Notes on a minibinder against an IS200/IS605 family transposase

The target is an IS200/IS605 family transposase from Ignavibacteriota, and the sequence used here may be one domain of it. Enzymes of this family move mobile genetic elements by cutting and rejoining single-stranded DNA. The structures and binding outcomes below are all computed estimates, not measurements, and would need experimental confirmation.

Target sequence: MPHSITYIKIHLIFSTKDRKPIISDSYEYKLYNHIKAKFAGDFDSTVEAIGGDKDHIHILFNHSSNYSLRDIVKGIKGESSHWVNENNFINEKFTWQQGYSAFSISKDRAGIVKKYIENQKKHHEKVLFIDEIKRFLKLYGFDEETIEMV

The site is mostly greasy. Target helices supply F129, I130, I133, F136, L137, Y140 and M149, with F142 and V150 beside them and I13 and F103 on nearby strands. Around this patch lie polar and charged target residues: S15, R19, D55, H56, S101, E132, D143 and E145.

The binder is a 71-residue minibinder that meets this surface with its first and third helices and the loop after the first.

Starting design: DLALRRELRRLIIEFASFMMENIPYMGDPEVRRKLRKILSKFRKLLKKVKSPMMKRIIRRIISFIEHALSQ

A model of the two together, with the target as the first chain:
Amino acid sequence: MPHSITYIKIHLIFSTKDRKPIISDSYEYKLYNHIKAKFAGDFDSTVEAIGGDKDHIHILFNHSSNYSLRDIVKGIKGESSHWVNENNFINEKFTWQQGYSAFSISKDRAGIVKKYIENQKKHHEKVLFIDEIKRFLKLYGFDEETIEMV
Amino acid sequence: DLALRRELRRLIIEFASFMMENIPYMGDPEVRRKLRKILSKFRKLLKKVKSPMMKRIIRRIISFIEHALSQ
Repeated sequence: MPHSITYIKIHLIFSTKDRKPIISDSYEYKLYNHIKAKFAGDFDSTVEAIGGDKDHIHILFNHSSNYSLRDIVKGIKGESSHWVNENNFINEKFTWQQGYSAFSISKDRAGIVKKYIENQKKHHEKVLFIDEIKRFLKLYGFDEETIEMV
Repeated sequence: DLALRRELRRLIIEFASFMMENIPYMGDPEVRRKLRKILSKFRKLLKKVKSPMMKRIIRRIISFIEHALSQ
């Protein structure tokens, strides 16, 4: 029985093998819902946002102190690829690329990250390229003196 | 100093634009190779820069890249 209090949010990102565009609209949300259920059921971790495009996925989740990040990512990637293949959603083998990116997210940035994840499919936004650079730097925790250099 | 500030600005933009495009693909050896090239540029710039503020900025970016590549 844990006697700890933790508040840990993780922004997890990974792609399909060789960036193959195999996460099609036809089953994308079934995949997302399946992954959400496995985070909660297998790893006691709740997903706050999940999104992506045809070749990658972004997940914002609350990390349970009962499981390592390594075990969560390995379990989710392994189980979800197996699940896609078992359900014959595509006519080829579904495989994730080896590796992932993961970032701890403070409470103050969680809303920004959630909106970023939910907007992964949007067509080109009407924002200046420099403002996108500044948003990226803020998203990943770079300080104002770095942002002001741009 | 002004030239070094402009170089730092260009490298920050290069780094950020690279990461925006490639962060889902960090398992790809070619993506990692290109990130190592960017790291090298920041390391070279760190040796030239004397401003404590610019050194702090460069070191934070180097630390971010080194951590990403150690995974």

In the starting model, binder residues I12, I13, F15, A16, M19, M20 and I23 line the greasy face of helix 1, while R56 and R60 on helix 3 form salt bridges with the target's E145 and D143.

The first variant carries N22Y, M26N and I65L. N22, late in helix 1, only grazes the target's R19; M26, in the following loop, lightly meets S101; I65, on helix 3, has no lasting contact. It is the N22Y, M26N, I65L variant whose binding is assessed here, and that binding is predicted to be stronger than that of the starting design. All three mutations are carried forward. Y22 now rests against R19, and N26 hydrogen-bonds to S101 and to the backbone of Y100. A likely reason is that asparagine can make polar contacts that methionine cannot, though the three mutations were not separated.

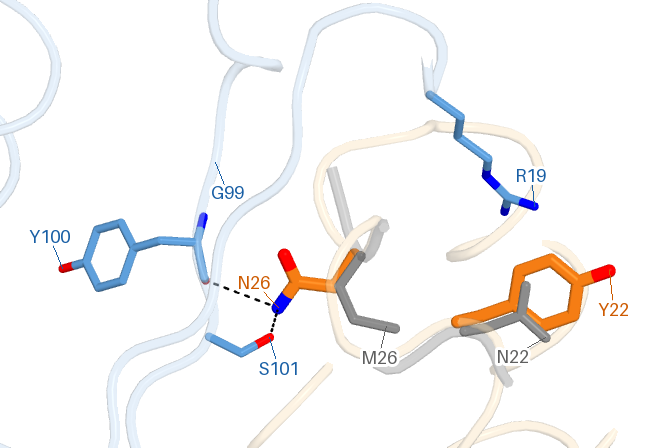
Close-up of M26N and N22Y, with the old side chains gray, the new ones orange and the target's R19, G99, Y100 and S101 blue. These views use one predicted model apiece and draw its polar contacts as dashes; a bond that most other predictions lack is treated as absent in the text.

Next come I12D, F15I and A16V, all on helix 1. I12 sits against the target's T146, M149 and V150, F15 against F142, and A16 against I133 and F136. If these three are introduced, the predicted verdict for binding is impairment, and a large one, so the best design so far stays as it was. The model does not place this variant reliably, so no new contacts can be read. Putting a charged aspartate among greasy residues probably hurts, but the other two mutations may share the blame.

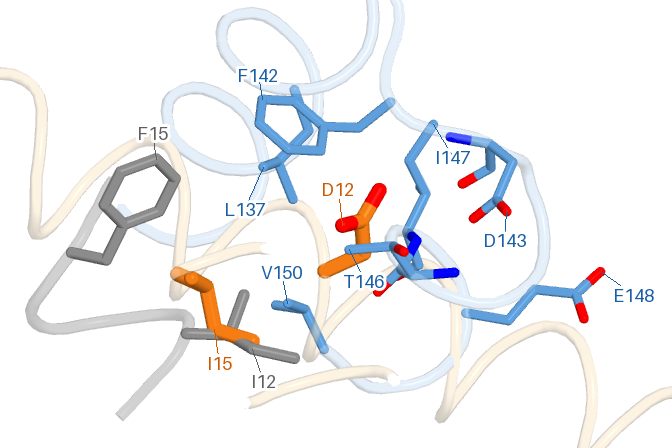
Close-up of I12D and F15I, with the variant laid onto the earlier design's pose, near the target's L137, F142, D143, T146, I147, E148 and V150.

Another variant combines R9A, I12V, G27A and I61N. R9 hydrogen-bonds to the backbone of the target's V150 and lies against that residue; I12 covers T146, M149 and V150; G27, in the loop, brushes Q98 and G99; I61, on helix 3, lightly meets F142 and T146. According to the structural model, this set greatly decreases binding to the target, and it is set aside. Its pose is uncertain too. Alanine cannot make R9's side-chain hydrogen bond, which may contribute, but the set does not show which mutation matters most.

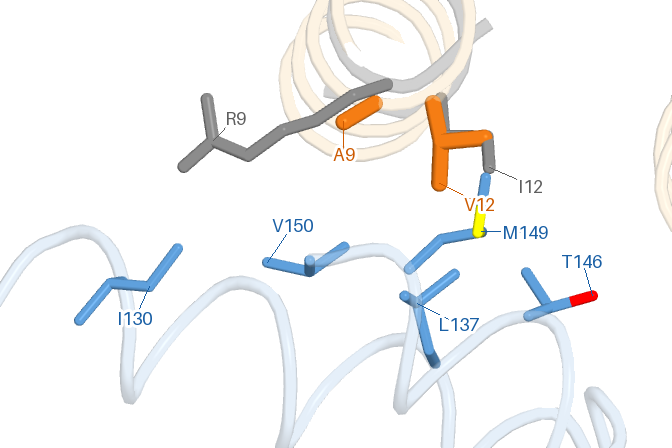
Close-up of I12V and R9A, with the target's I130, L137, T146, M149 and V150.

A16W is tested alone. A16 is a small residue on helix 1, resting against the target's I133 and F136. Should A16W be made, recognition of the target is expected to deteriorate, by a plain but not extreme margin. The best design so far keeps its alanine. The new contacts cannot be read with confidence; the likely problem is size, since tryptophan is far bulkier than the alanine that fits here.

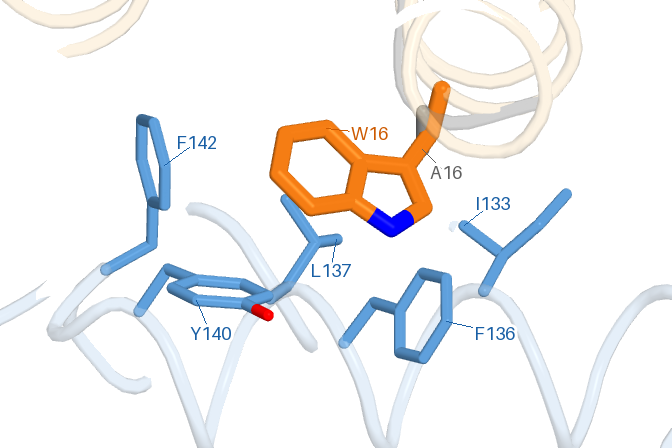
Close-up of A16W, with the target's I133, F136, L137, Y140 and F142.

P29K, R36K and A68T are made together. P29 and R36 are on helix 2 and A68 is near the end of helix 3; none has a lasting contact with the target. It is this triple variant whose binding is assessed here, and it is predicted to be weaker than that of the best design so far, which is kept. K29 and K36 still stay clear of the target, T68 just reaches F103, and N26 loses its hydrogen bond to S101. These small shifts do not explain the result.

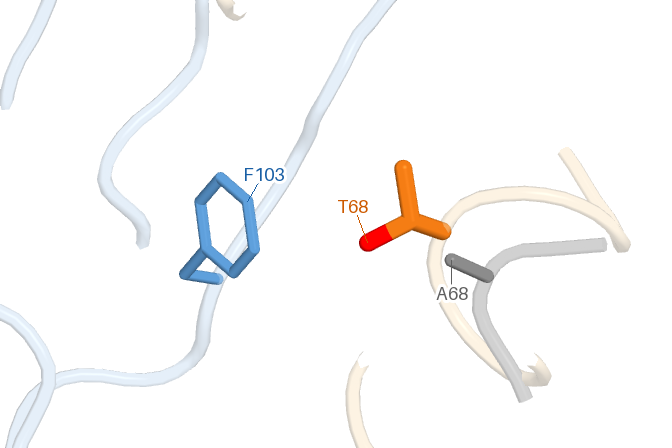
Close-up of A68T, with the target's F103.

R56M is a single mutation on helix 3, where R56 forms a salt bridge with the target's E145. If R56M is introduced, the expected verdict for binding is impairment, and R56 is retained. The modelled pose is not firm enough to show what M56 touches. The simplest inference is that methionine, having no charge, cannot replace the salt bridge to E145.

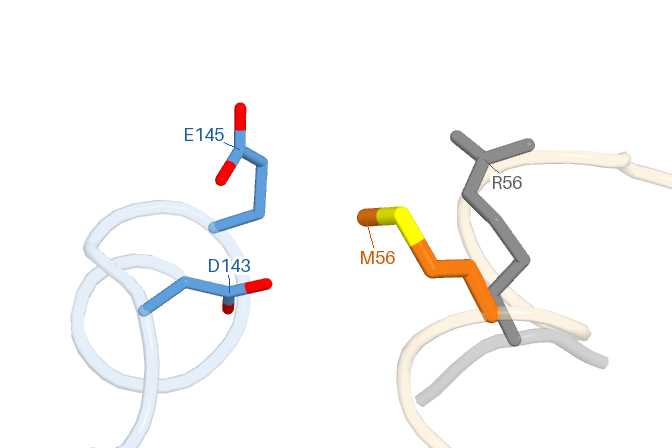
Close-up of R56M, with the target's D143 and E145.

R9E, I12V, F15L and A16V change four neighbors on helix 1. R9 holds the backbone of the target's V150, I12 covers T146, M149 and V150, F15 meets F142, and A16 lies on I133 and F136. According to the structural model, the set decreases binding to the target by a large margin, and none of it is kept. No dependable contacts emerge. Three of the four are merely swaps between greasy side chains, so the shape of this face may matter as well as its greasiness, but R9E also reverses a charge.

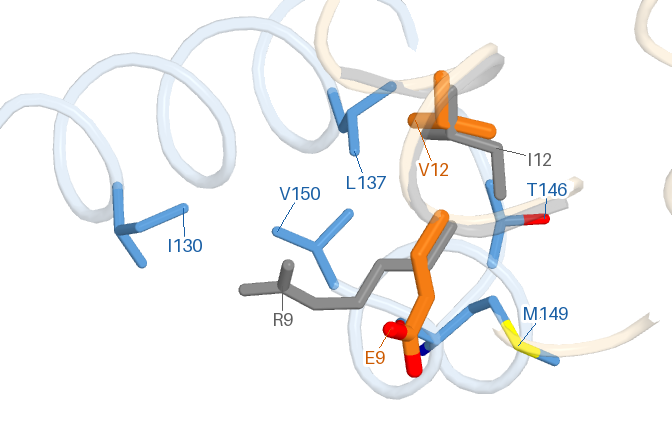
Close-up of I12V and R9E, with the variant laid onto the earlier design's pose, near the target's I130, L137, T146, M149 and V150.

R9K, Y22K, P24L and I57V are combined next. R9 has its hydrogen bond to the backbone of V150 on the target; Y22 rests on R19; P24 lies against I13 and H56, and its backbone hydrogen-bonds to S15; I57, on helix 3, covers E145 and T146. Should these four be made, recognition of the target is predicted to deteriorate sharply, so the best design so far is unchanged. The interface cannot be read reliably. Y22K sets a positive charge near the target's positive R19, a plausible part of the loss but not an isolated one.

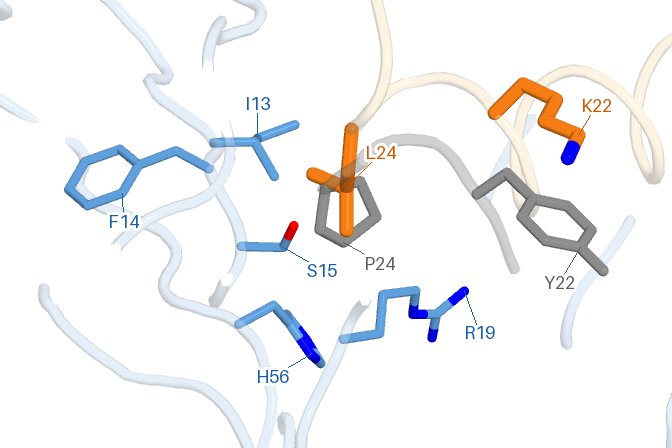
Close-up of P24L and Y22K, with the target's I13, F14, S15, R19 and H56.

M19H stands alone. M19, in the middle of helix 1, lies against the target's F136. It is the M19H variant whose binding is assessed here, and that binding is predicted to be far weaker than that of the best design so far, which keeps M19. The variant's contacts are not modelled with confidence. Histidine is more polar than methionine and probably suits the greasy surroundings of F136 less well.

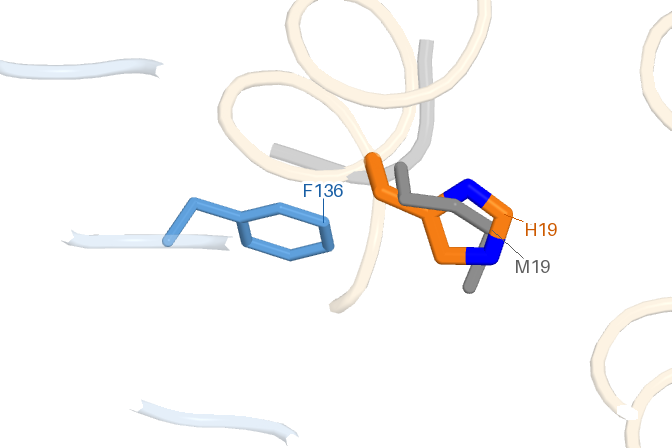
Close-up of M19H, with the target's F136.

P24K is also tested alone. P24, near the end of helix 1, lies against the target's I13 and H56, and its backbone hydrogen-bonds to S15. If P24K is introduced, the predicted verdict for binding is improvement, and K24 is carried forward. K24 keeps H56 but loses I13 and the S15 hydrogen bonds. Elsewhere, the binder's D28 gains a salt bridge with R19, F64 trades F103 for Y140, and S17 lets go of F129. With contacts both gained and lost, the reason stays open.

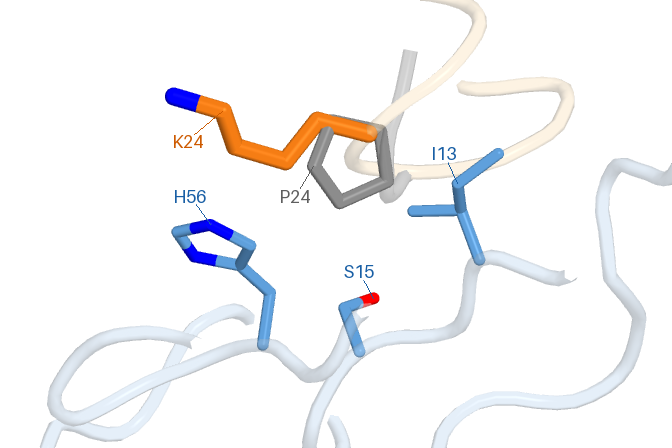
Close-up of P24K, with the target's I13, S15 and H56.

F15Y, E21F, V31K and R60M follow on the updated design. F15 now meets the target's F136 and F142; E21, on helix 1, forms a salt bridge with R19; V31, on helix 2, only grazes R19; R60, on helix 3, pairs with D143. According to the structural model, these mutations together strongly decrease binding to the target, and the best design so far stands. The pose is too uncertain to list new contacts. E21F and R60M both remove charges that had target partners, which may explain part of the drop.

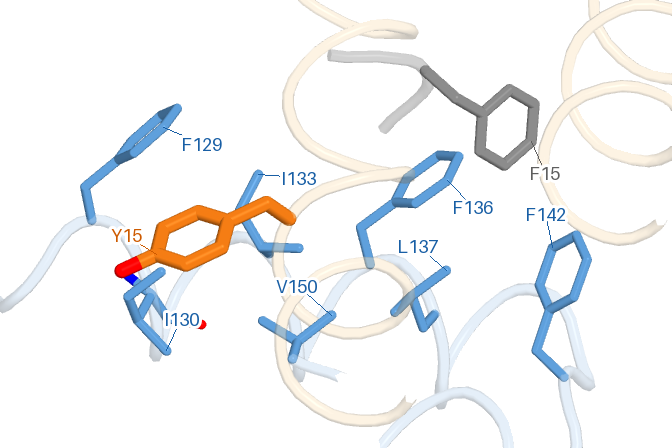
Close-up of F15Y, with the variant laid onto the earlier design's pose, near the target's F129, I130, I133, F136, L137, F142 and V150.

R5A, R9Y, K24Y and D28N come next. R5, at the start of helix 1, lies along the target's M149; R9 binds the backbone of V150; K24 sits on H56; D28, in the loop, has its salt bridge with R19. Should this set be made, recognition of the target is expected to deteriorate greatly, and it is not adopted. Y24 actually gains ground, reaching I13, H56 and H58 and hydrogen-bonding to Y116, while Y9 covers I130 and V150. But A5 hardly meets M149, and N28 meets nothing lasting. Losing D28's charge opposite R19 may be one cost among several.

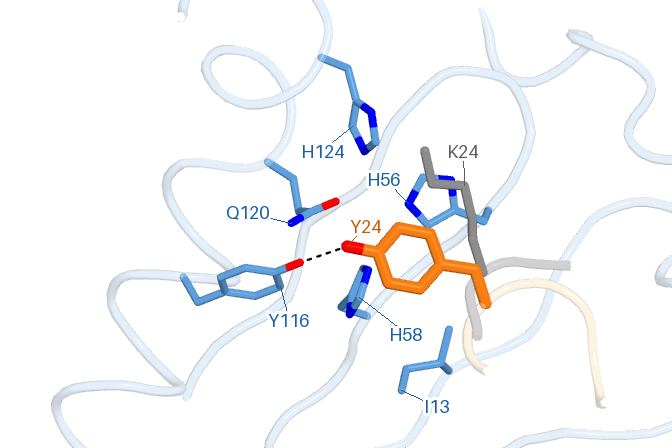
Close-up of K24Y, with the target's I13, H56, H58, Y116, Q120 and H124.

F15M, I57L and R60M are made together. F15 lies on the target's F136 and F142, I57 on E145 and T146, and R60 pairs with D143. It is this variant whose binding is assessed here, and that binding is predicted to be far weaker than that of the best design so far, which is retained. L57 keeps its contacts and adds M149, and M60 turns to F142, but M15 only skims L137 and F142. Losing an aromatic ring beside F136 and F142 is a plausible cost, though not an isolated one.

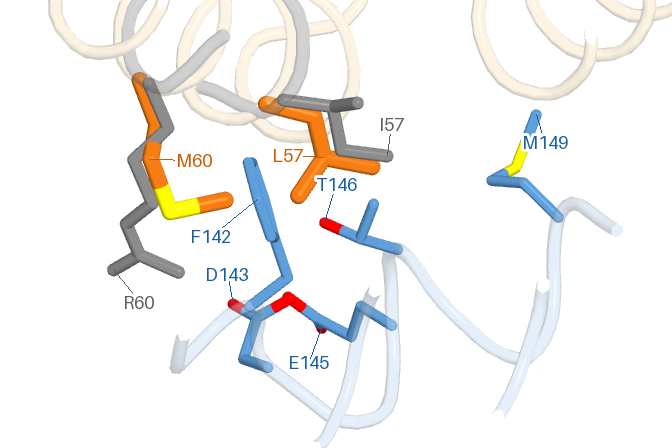
Close-up of I57L and R60M, with the target's F142, D143, E145, T146 and M149.

The next variant has S17N, Y22T, R56K and R60M. S17, on helix 1, lightly meets the target's F129 and I133; Y22 now just grazes S101; R56 and R60 form salt bridges with E145 and D143. If all four are introduced, the predicted verdict for binding is a large impairment, and they are dropped. Yet N17 lies firmly on F129, K56 pairs with both D143 and E145, and M60 touches F142 and D143. The contacts do not account for so large a fall.

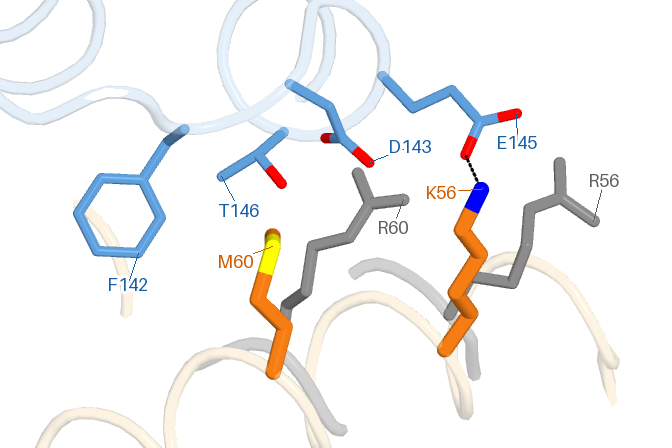
Close-up of R60M and R56K, with the target's F142, D143, E145 and T146.

E21K, I23A and Y25M affect the end of helix 1 and the loop. E21 forms its salt bridge with the target's R19; I23 fills a space among I13, F103, F136 and Y140, and its backbone hydrogen-bonds to S101; Y25 lies on S15, R19 and D55 and hydrogen-bonds to D55. According to the structural model, this set decreases binding to the target by a large margin, so all three original residues remain. The new contacts are not dependable. E21K places like charges together at R19, a probable but unseparated cause.

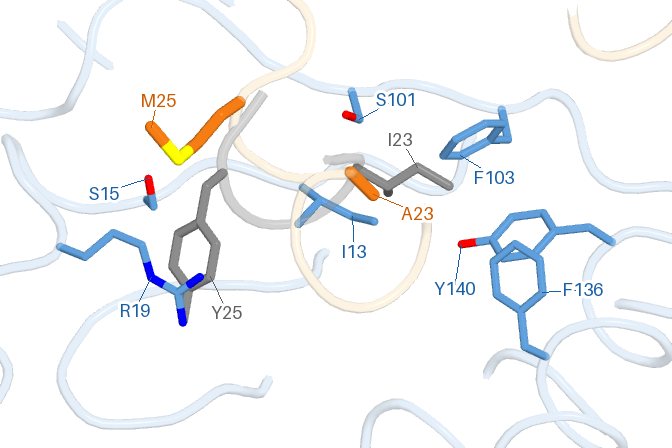
Close-up of I23A and Y25M, with the target's I13, S15, R19, S101, F103, F136 and Y140.

P29K, R60P, S63A and A68T are combined on the best design so far. R60 pairs with the target's D143; P29 on helix 2 and S63 and A68 on helix 3 have no lasting contact. Should these four be made, recognition of the target is predicted to improve, and all four are carried forward. P60 gives up the salt bridge and only skims F142. Elsewhere, R9 and M53 now reach M149, I12 regains T146, and M53 leaves E145. The added greasy contact at M149 may help, but no single mutation can be singled out.

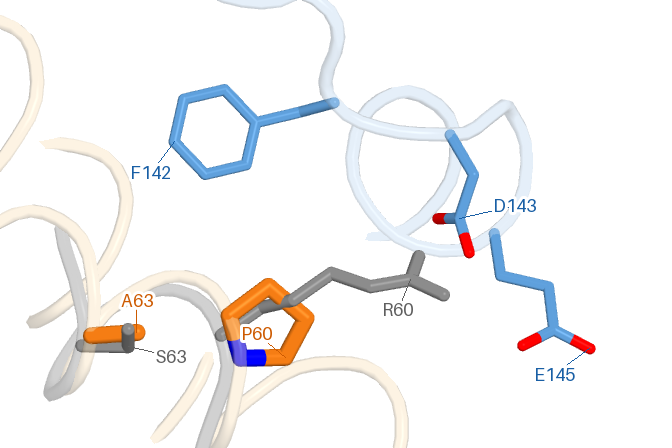
Close-up of R60P and S63A, with the target's F142, D143 and E145.

This is the overall best design, predicted to bind far better than the starting one. It differs by N22Y, P24K, M26N, P29K, R60P, S63A, I65L and A68T.

Final design: DLALRRELRRLIIEFASFMMEYIKYNGDKEVRRKLRKILSKFRKLLKKVKSPMMKRIIRPIIAFLEHTLSQ

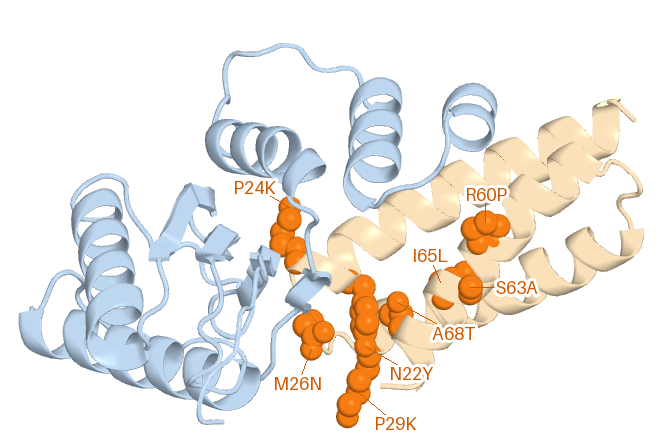
The whole final complex, with the target pale blue, the binder pale orange, and the side chains that differ from the start shown as orange spheres.

Taken together, the predictions favor a binder whose first helix lays a closely fitted greasy face on the target. I12, F15, A16, M19 and I23 carry it, facing target residues such as F136, F142, M149 and V150. The clearest evidence is from single mutations: position 16 wants something small, not tryptophan, and position 19 favors methionine over histidine. At position 15, isoleucine, leucine, tyrosine and methionine all appear in much weaker variants, but always in company, so the preference for phenylalanine is likely rather than settled. The same caution applies to keeping isoleucine at 12 and 23.

Around that face, charge should match. R56 opposite the target's E145 is supported by the single loss with methionine; lysine keeps the pairing but was tried only within a weaker set. Acidic E21 and D28 suit the target's R19, and R9 suits the backbone of V150, though their replacements were never tested alone. Lysine at 24 is favored over proline, and N26 offers useful polar contacts in the loop. The salt bridge from R60 to D143 seems dispensable, since proline there belongs to the best design, yet methionine appears only in weaker sets. P29K and A68T occur in both a weaker and a stronger variant, so mutations away from the interface are best judged in context. The main things to avoid are bulk at 16, polarity at 19 and loss of charge at 56.